The starting design was a 116-residue nanobody (VHH) set against a helical surface of an HTH marR-type domain-containing protein from Oscillospiraceae. All structures and binding effects described here came from computation, not experiment.

Target sequence: MTTIQEFNQIDGRISSLYHAAALKMGLSDSEFRILYTLAVNAPGYLQSALREATGMGRSTVNSALKKLEREGILTLSPGSGRHTCVSLTAQGHRLAERTVCRLIRLEDRIYAGWTAEEQALLLRLNRDFTEKLEAIVASL

Starting nanobody: QVQLVESGGGLVQPRGSLRLSCAASGFTFHLYDMSWYRQAPGKEREMVSTIGWFDGETNYSDSVKGRFTISRDNAKNTVYLHMNSLKPEDTAVYYCNARNEFMSPWGQGTQVTVSS

Structure prediction before any mutation:
């Protein structure tokens, strides 16, 4: 098995584990990704930044945000200029606290077991792969 | 690597003021309770102040209540201790602590000395 073949198997397994985590938390994948992203960032998050951070398409993000707003989990409000701000409600903060926030703190412990050099190498190699893959995809 | 780095300590006269800072990295700062502790020579480390991650609730030891103020800036991953009306008995090494149900990392400490 080549390095890239093994990496792809690991990546697929990680994706399956996060899907399983979302199911155990009673969340759709979209809800999980949005809550997770809001929880890892400071309050008052721009909707455009949320699209970038999650990697979700515009219509997918908009549909998920509308559903979560309807359920009382978050609010959408005008930001500076034409931007939209996404904020968790009190109900949303409690949901995040018992779900994604606990997971994030467990993930912090995983990374705390690695050296700073290992973490930096992980980020450098993944950034490089991503940038090159973007160029390949663009030329398809 | 989890890091907490305190700064702002020093030598100050009684009734003076200092602001301590603690810069955090390597963990999701805004999901941790933050605290200041202190340890004077020959004494046990004692809690000075805490600030909660979820609700921002603050608590102070009786010896510092009304004189010290804890605050946090989640955008800068930094917690502060504003110390006013300093007394010689506030002389200690001040430590920053982050805590959740899984980890409780500590900083290296910064010396505060109050002398006439």

Residues are numbered sequentially along each chain, not by an antibody scheme. In CDR1, the binder's F27, T28 and Y32 gathered around target D108, while L31 lay against target C101, I104 and R105, and H30 hydrogen-bonded to the backbone of target A39. In CDR2, W53 and F54 covered target H93, E97 and C101. CDR3, from N100 to M103, faced the target's arginines R102, R105 and R109. Every substitution below was made in the binder, on the running best of the time.

## Mutant 1: Y32F/F102M

Y32F/F102M made predicted binding much weaker than that of the starting design. Y32 had hydrogen-bonded to target D108, and F102 had rested on target R102, R105, L106 and R109. The substitutions removed a hydroxyl from one and an aromatic ring from the other. No reliable pose emerged, and either loss could have mattered.

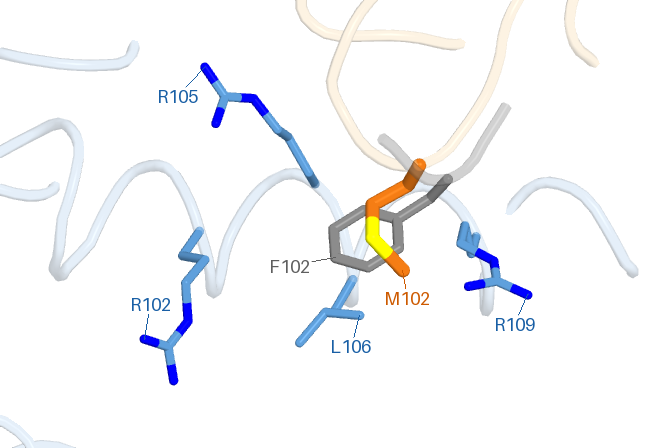
F102M beside target R102, R105, L106 and R109, with the old side chain in gray, the new one in orange and target residues in blue. Each close-up shows one of several predicted models, with close polar atoms joined by dashes; the text counts only contacts that most of the models share.

## Mutant 2: T28W/F54L

The predicted effect of T28W/F54L was strongly negative. T28 had touched target I104 and hydrogen-bonded to D108, while F54 had covered target H93 and E97. Tryptophan may have been too bulky, or leucine a poor replacement for a flat ring, but the mutant could not be placed well enough to tell.

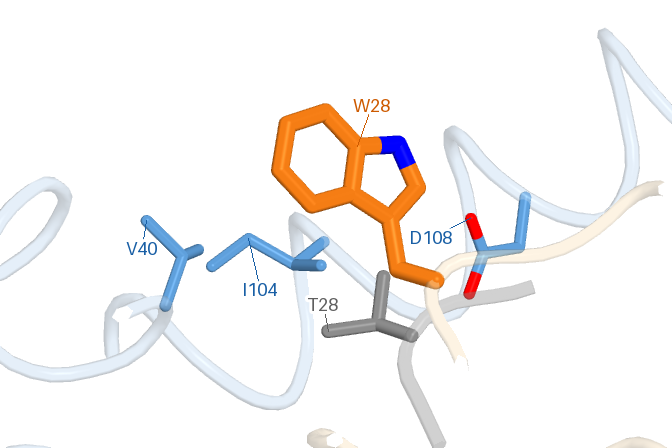
T28W with target V40, I104 and D108.

## Mutant 3: F102E/M103D

With F102E/M103D, the modelled interface deteriorated sharply, leaving no dependable pose. Acids might seem natural partners for the target's arginines, but these CDR3 positions had supplied nonpolar packing, which an arginine's long side chain also accepts. M103 had also touched target D108, so an aspartate there may have been repelled.

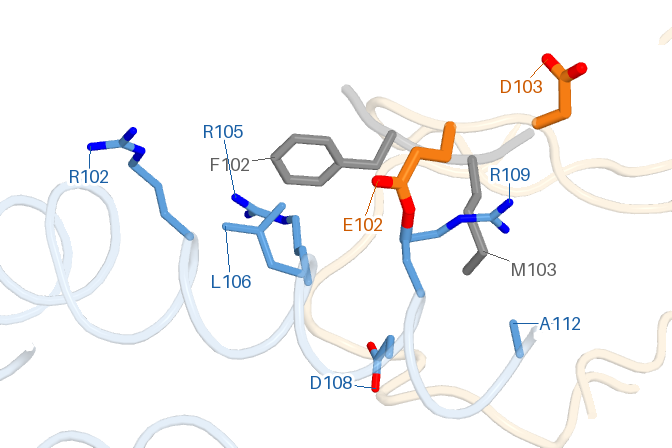
F102E/M103D among target R102, R105, L106, D108, R109 and A112.

## Mutant 4: T28H

T28H strengthened predicted binding and became the running best. Like threonine, histidine touched target I104 and hydrogen-bonded to D108 through both backbone and side chain. It also packed against target V40 and D108. The likely benefit was a ring that covered more surface while remaining polar enough to suit the aspartate.

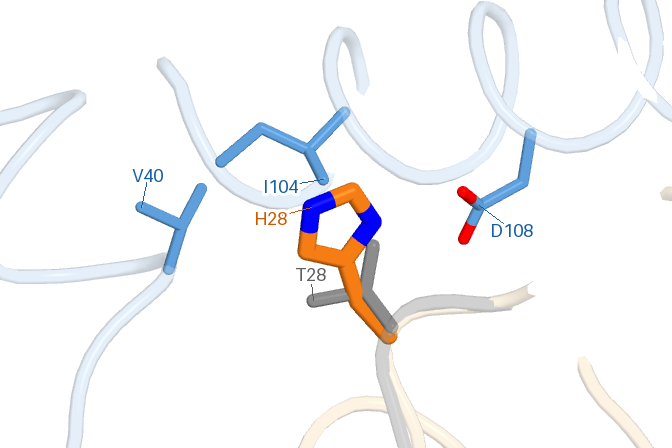
T28H with target V40, I104 and D108.

## Mutant 5: F102V

Adding F102V to the T28H design weakened predicted binding. The phenylalanine had lain across target R102, R105 and L106. Valine kept the latter two and gained packing and a backbone hydrogen bond with target R109, but no longer reached R102. Binder F54 also lost target E97, and M103 lost target R109. The new hydrogen bond apparently did not make up for the lost packing, and F102 stayed.

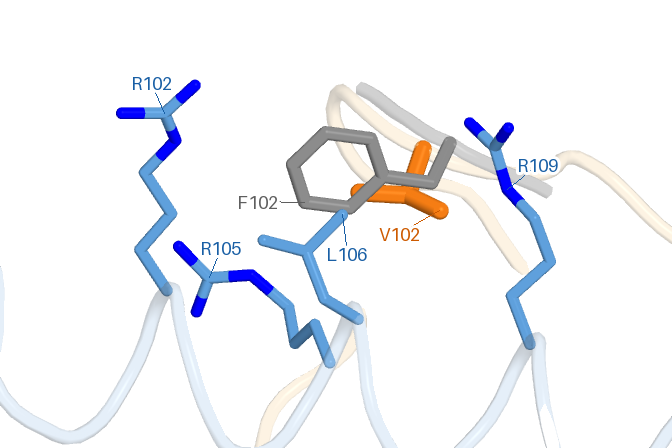
F102V against target R102, R105, L106 and R109.

## Mutant 6: Y32F/N100L

Y32F/N100L had a large negative predicted effect. It removed the hydroxyl from Y32, a hydrogen-bond partner of target D108, and put a nonpolar side chain where N100 had touched target R105. Both changes reduced polarity beside charged residues, a plausible cost, though there was no trustworthy pose to confirm it.

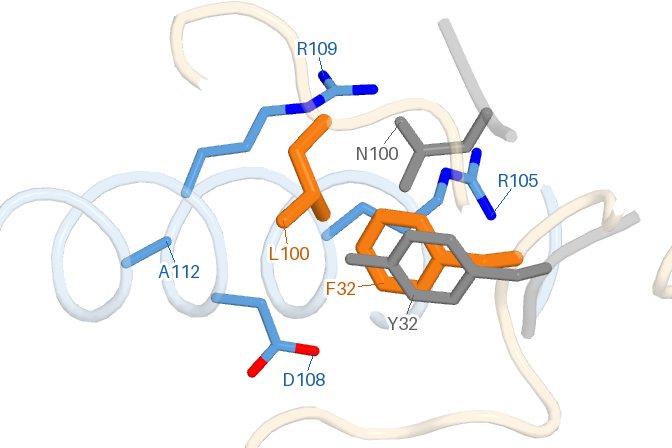
Y32F/N100L near target R105, D108, R109 and A112.

## Mutant 7: R99K/M103W

The CDR3 pair R99K/M103W improved the modelled interface and joined T28H in the running best. Position 99 had no stable contact with the target as either arginine or lysine. W103 kept methionine's packing on target D108 and R109, extended to A112 and hydrogen-bonded to the backbone of R105.

Elsewhere, binder L31 exchanged its packing on target R105 for a backbone hydrogen bond, and W53 gained a hydrogen bond to target E97 as F54 lost touch with that residue. The larger indole at 103 offered a tempting explanation, but an indirect contribution from K99 could not be excluded.

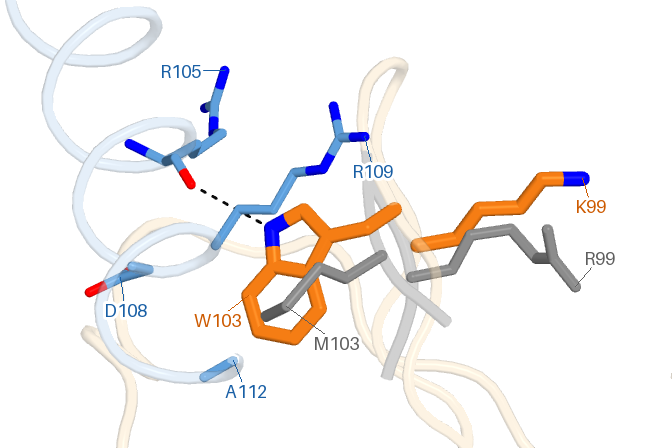
R99K/M103W with target R105, D108, R109 and A112.

## Mutant 8: F27E/W103E

After F27E/W103E, predicted binding was far weaker and the pose uncertain. Both aromatic residues had packed against target D108. Replacing them with glutamates removed broad contact surfaces and probably brought negative charge toward the aspartate from both CDR1 and CDR3.

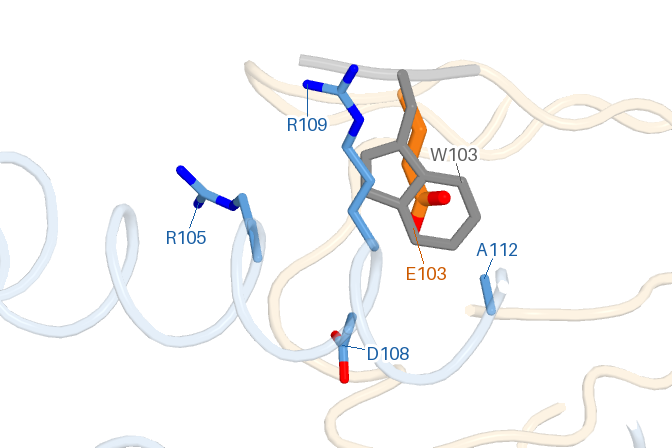
W103E, laid onto the earlier design's pose, with target R105, D108, R109 and A112.

## Mutant 9: L31Y/Y32W

L31Y/Y32W caused the modelled interface to deteriorate severely. L31 had touched target I104 and made a backbone hydrogen bond to R105, while Y32 had packed on target R105 and D108 and hydrogen-bonded to the latter. Enlarging these neighbours may have crowded CDR1 against the helix, although no credible pose was available to show this.

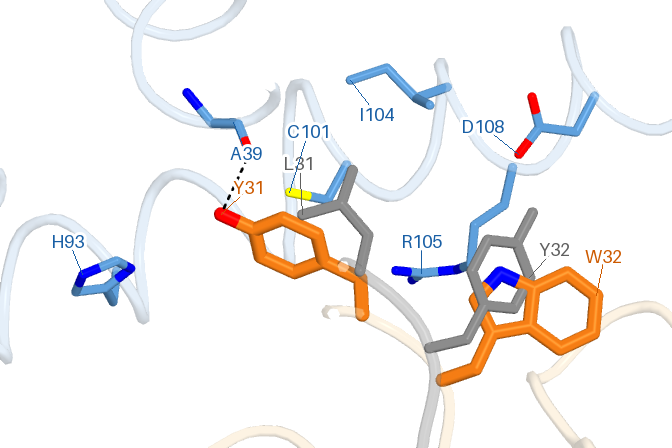
L31Y/Y32W with target residues including C101, I104, R105 and D108.

## Mutant 10: L31F/F102V

For L31F/F102V, the predicted effect was strongly negative, and the nanobody's placement was unresolved. F102V had already been unfavorable alone in an earlier design. A rigid ring replacing L31 beside target I104 may have added to the damage, but its effect was not isolated.

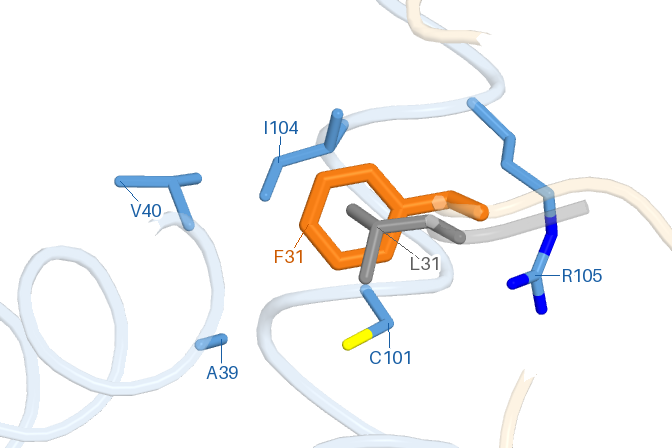
L31F near target A39, V40, C101, I104 and R105.

## Mutant 11: F27I/F102L

F27I/F102L gave much weaker predicted binding. I27 still touched target D108, but L102 retained only target L106, giving up the ring's contacts with R102 and R105. The binder's framework residue Q1 also lost target A116. Preserving hydrophobic character was not enough, which suggested that aromatic shape mattered at one or both positions.

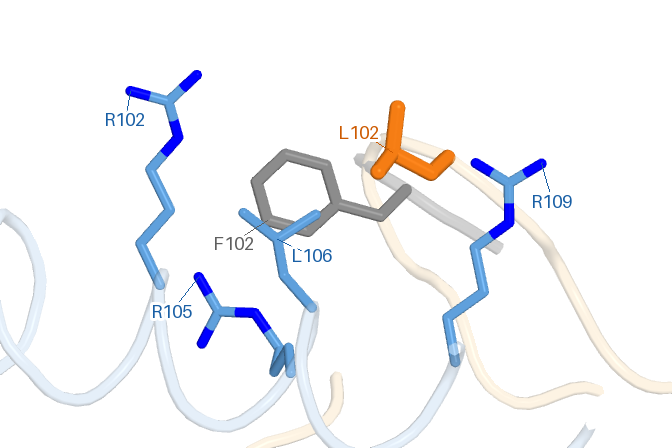
F102L against target R102, R105, L106 and R109.

## Mutant 12: Y32F/F102G

With Y32F/F102G, predicted binding was weaker. F32 still packed on target R105 and D108 but lost the hydrogen bond, and G102 only grazed target R109. Binder W53 and W103 lost their hydrogen bonds too. In return, F54 reached target E97, E101 packed on target R102, and N100 hydrogen-bonded to the backbone of target R105.

The setback was smaller than that of Y32F/F102M in the starting design. Glycine may have let CDR3 readjust, though the two mutants also had different backgrounds.

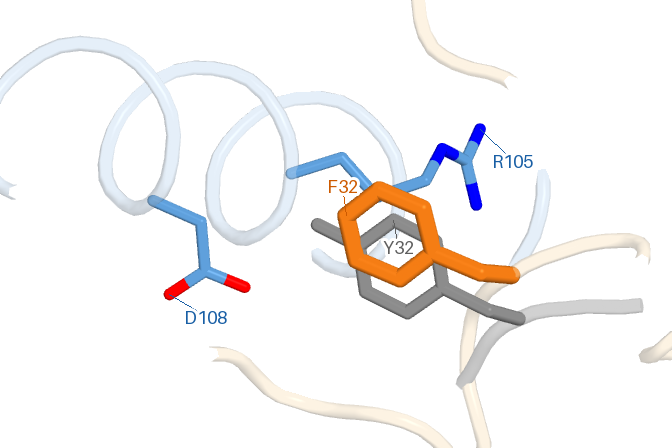
Y32F beside target R105 and D108.

## Mutant 13: F27P/Y32W

Under F27P/Y32W, the modelled interface deteriorated greatly and no convincing pose remained. Both original residues had contacted target D108. Proline may have distorted the CDR1 backbone, and tryptophan cannot offer a hydrogen-bond donor in the same place as tyrosine's hydroxyl.

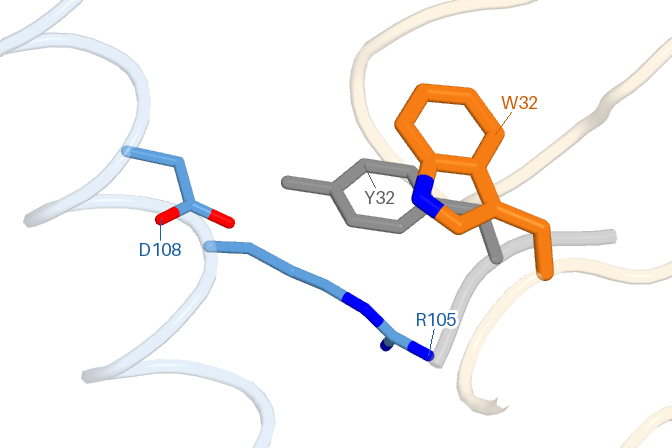
Y32W beside target R105 and D108.

## Mutant 14: F27Y/L31R

F27Y/L31R weakened predicted binding drastically. The ring that had touched target D108 gained a hydroxyl, and the leucine on target I104 became a long cation. Arginine plausibly suited neither that nonpolar contact nor nearby target R105, but without a reliable pose the blame could not be assigned.

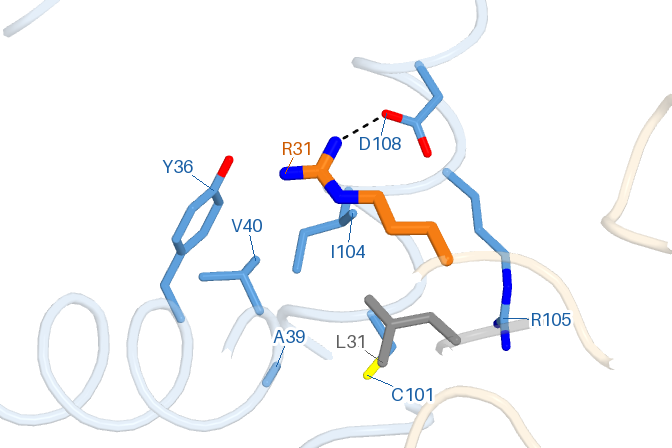
L31R with target residues including V40, C101, I104, R105 and D108.

## Mutant 15: H28T

The reversion H28T had a negative predicted effect, so histidine was retained. Threonine preserved the hydrogen bonds to target D108 and the contact with I104, but lost packing on V40 and D108. Binder W53 also lost target C101, and E101 came close to the like-charged target E97. This mirrored mutant 4 and supported histidine's advantage in a second background.

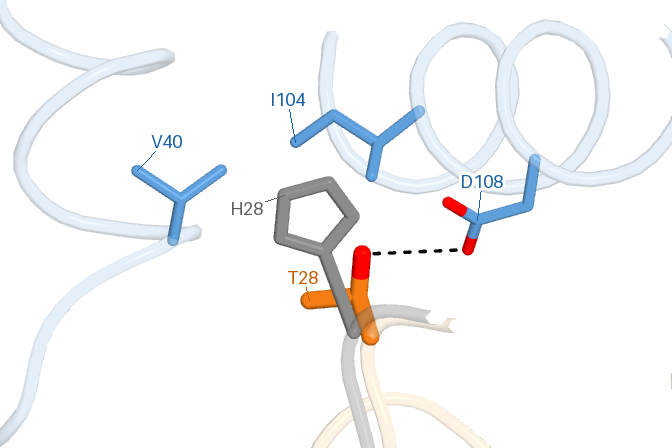
H28T with target V40, I104 and D108.

## Mutant 16: N100S/W103M

N100S/W103M made predicted binding stronger and became the running best, with H28 and K99 carried along. Serine touched target R105 as asparagine had. The restored methionine kept target D108 and R109 but gave up A112 and the hydrogen bond to the R105 backbone. Meanwhile, binder L31 and W53 gained packing on target R105, and F54 regained target E97 as W53 lost its hydrogen bond there.

A smaller residue at 100 may have let the loops settle around R105, though the two substitutions were not tested separately. Tryptophan's extra contacts were evidently dispensable in this setting.

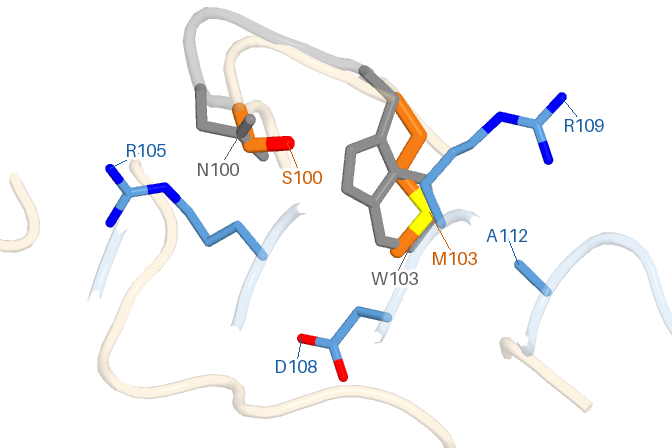
N100S/W103M with target R105, D108, R109 and A112.

## Mutant 17: S100D

S100D left predicted binding far weaker, and serine stayed. Although opposite in charge to target R105, aspartate failed to keep serine's contact with it and found no other stable partner. Binder E101 lost its salt bridge to R105, W53 lost its packing there, and F102 lost target R102. Y32 gained a hydrogen bond to the R105 backbone, which did not compensate. An extra acid next to E101 probably disturbed the arrangement around this arginine.

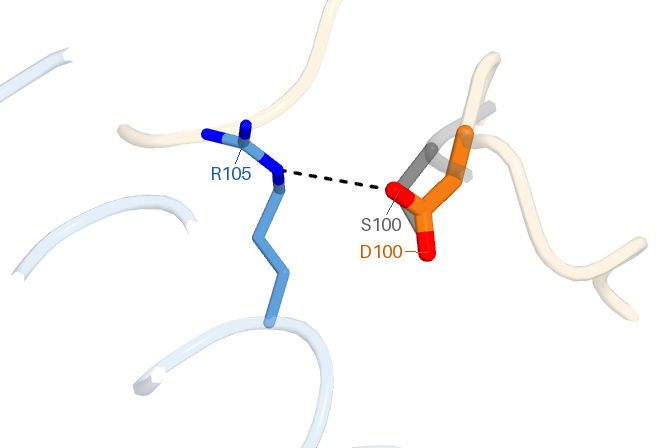
S100D beside target R105.

## Mutant 18: F27T/E101H

The predicted effect of F27T/E101H was heavily negative, with no well-defined pose. F27 had packed on target D108, and E101 had formed salt bridges with target R102 and R105. Threonine offers less surface and histidine lacks the negative charge, so either substitution could have contributed.

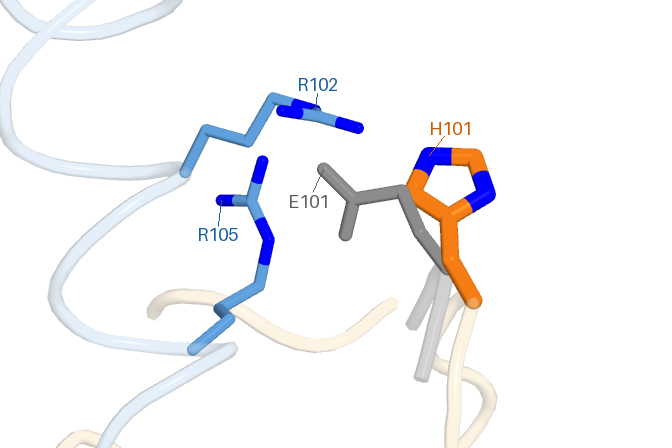
E101H, laid onto the earlier design's pose, with target R102 and R105.

## What the target wants

The overall best was mutant 16, which differed from the start by T28H/R99K/N100S. Its predicted binding was far stronger than the starting design's, and its interface was modelled with confidence.

Final sequence: QVQLVESGGGLVQPRGSLRLSCAASGFHFHLYDMSWYRQAPGKEREMVSTIGWFDGETNYSDSVKGRFTISRDNAKNTVYLHMNSLKPEDTAVYYCNAKSEFMSPWGQGTQVTVSS

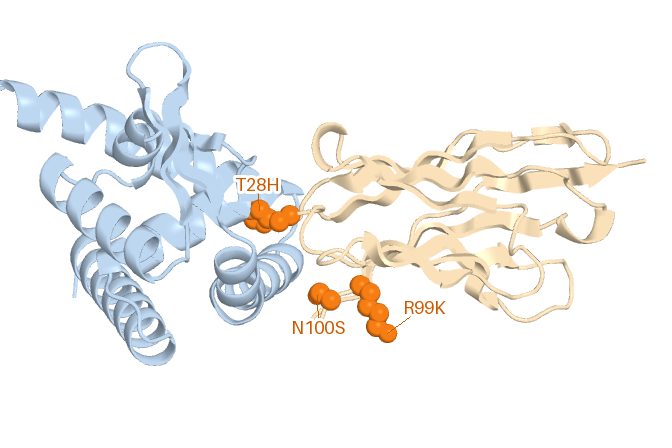
The whole final complex, with the target in pale blue, the binder in pale orange and the side chains that differ from the start as orange spheres.

The predictions favored a binder that surrounded target D108 and R105. Around D108, they favored histidine at binder position 28, the only substitution shown to help by itself, alongside the ring of F27, the hydrogen-bonding Y32 and an uncharged packing residue at 103, either methionine or tryptophan. Around R105 and its neighbours, the best design used leucine at 31, a small neutral serine at 100, an acid at 101 for salt bridges and phenylalanine at 102 across the arginines. Binder W53 and F54 extended aromatic cover toward target E97 and H93. K99 made no steady contact, and its contribution remained unknown.

The predictions argued against aspartate at 100, threonine at 28 and valine at 102, each tested alone. Paired substitutions also cautioned against acids at 27, 102 or 103, larger residues at 31, and replacing F27, Y32, E101 or F102. Despite the site's many arginines, the models favored close packing around the existing salt bridges over additional negative charge.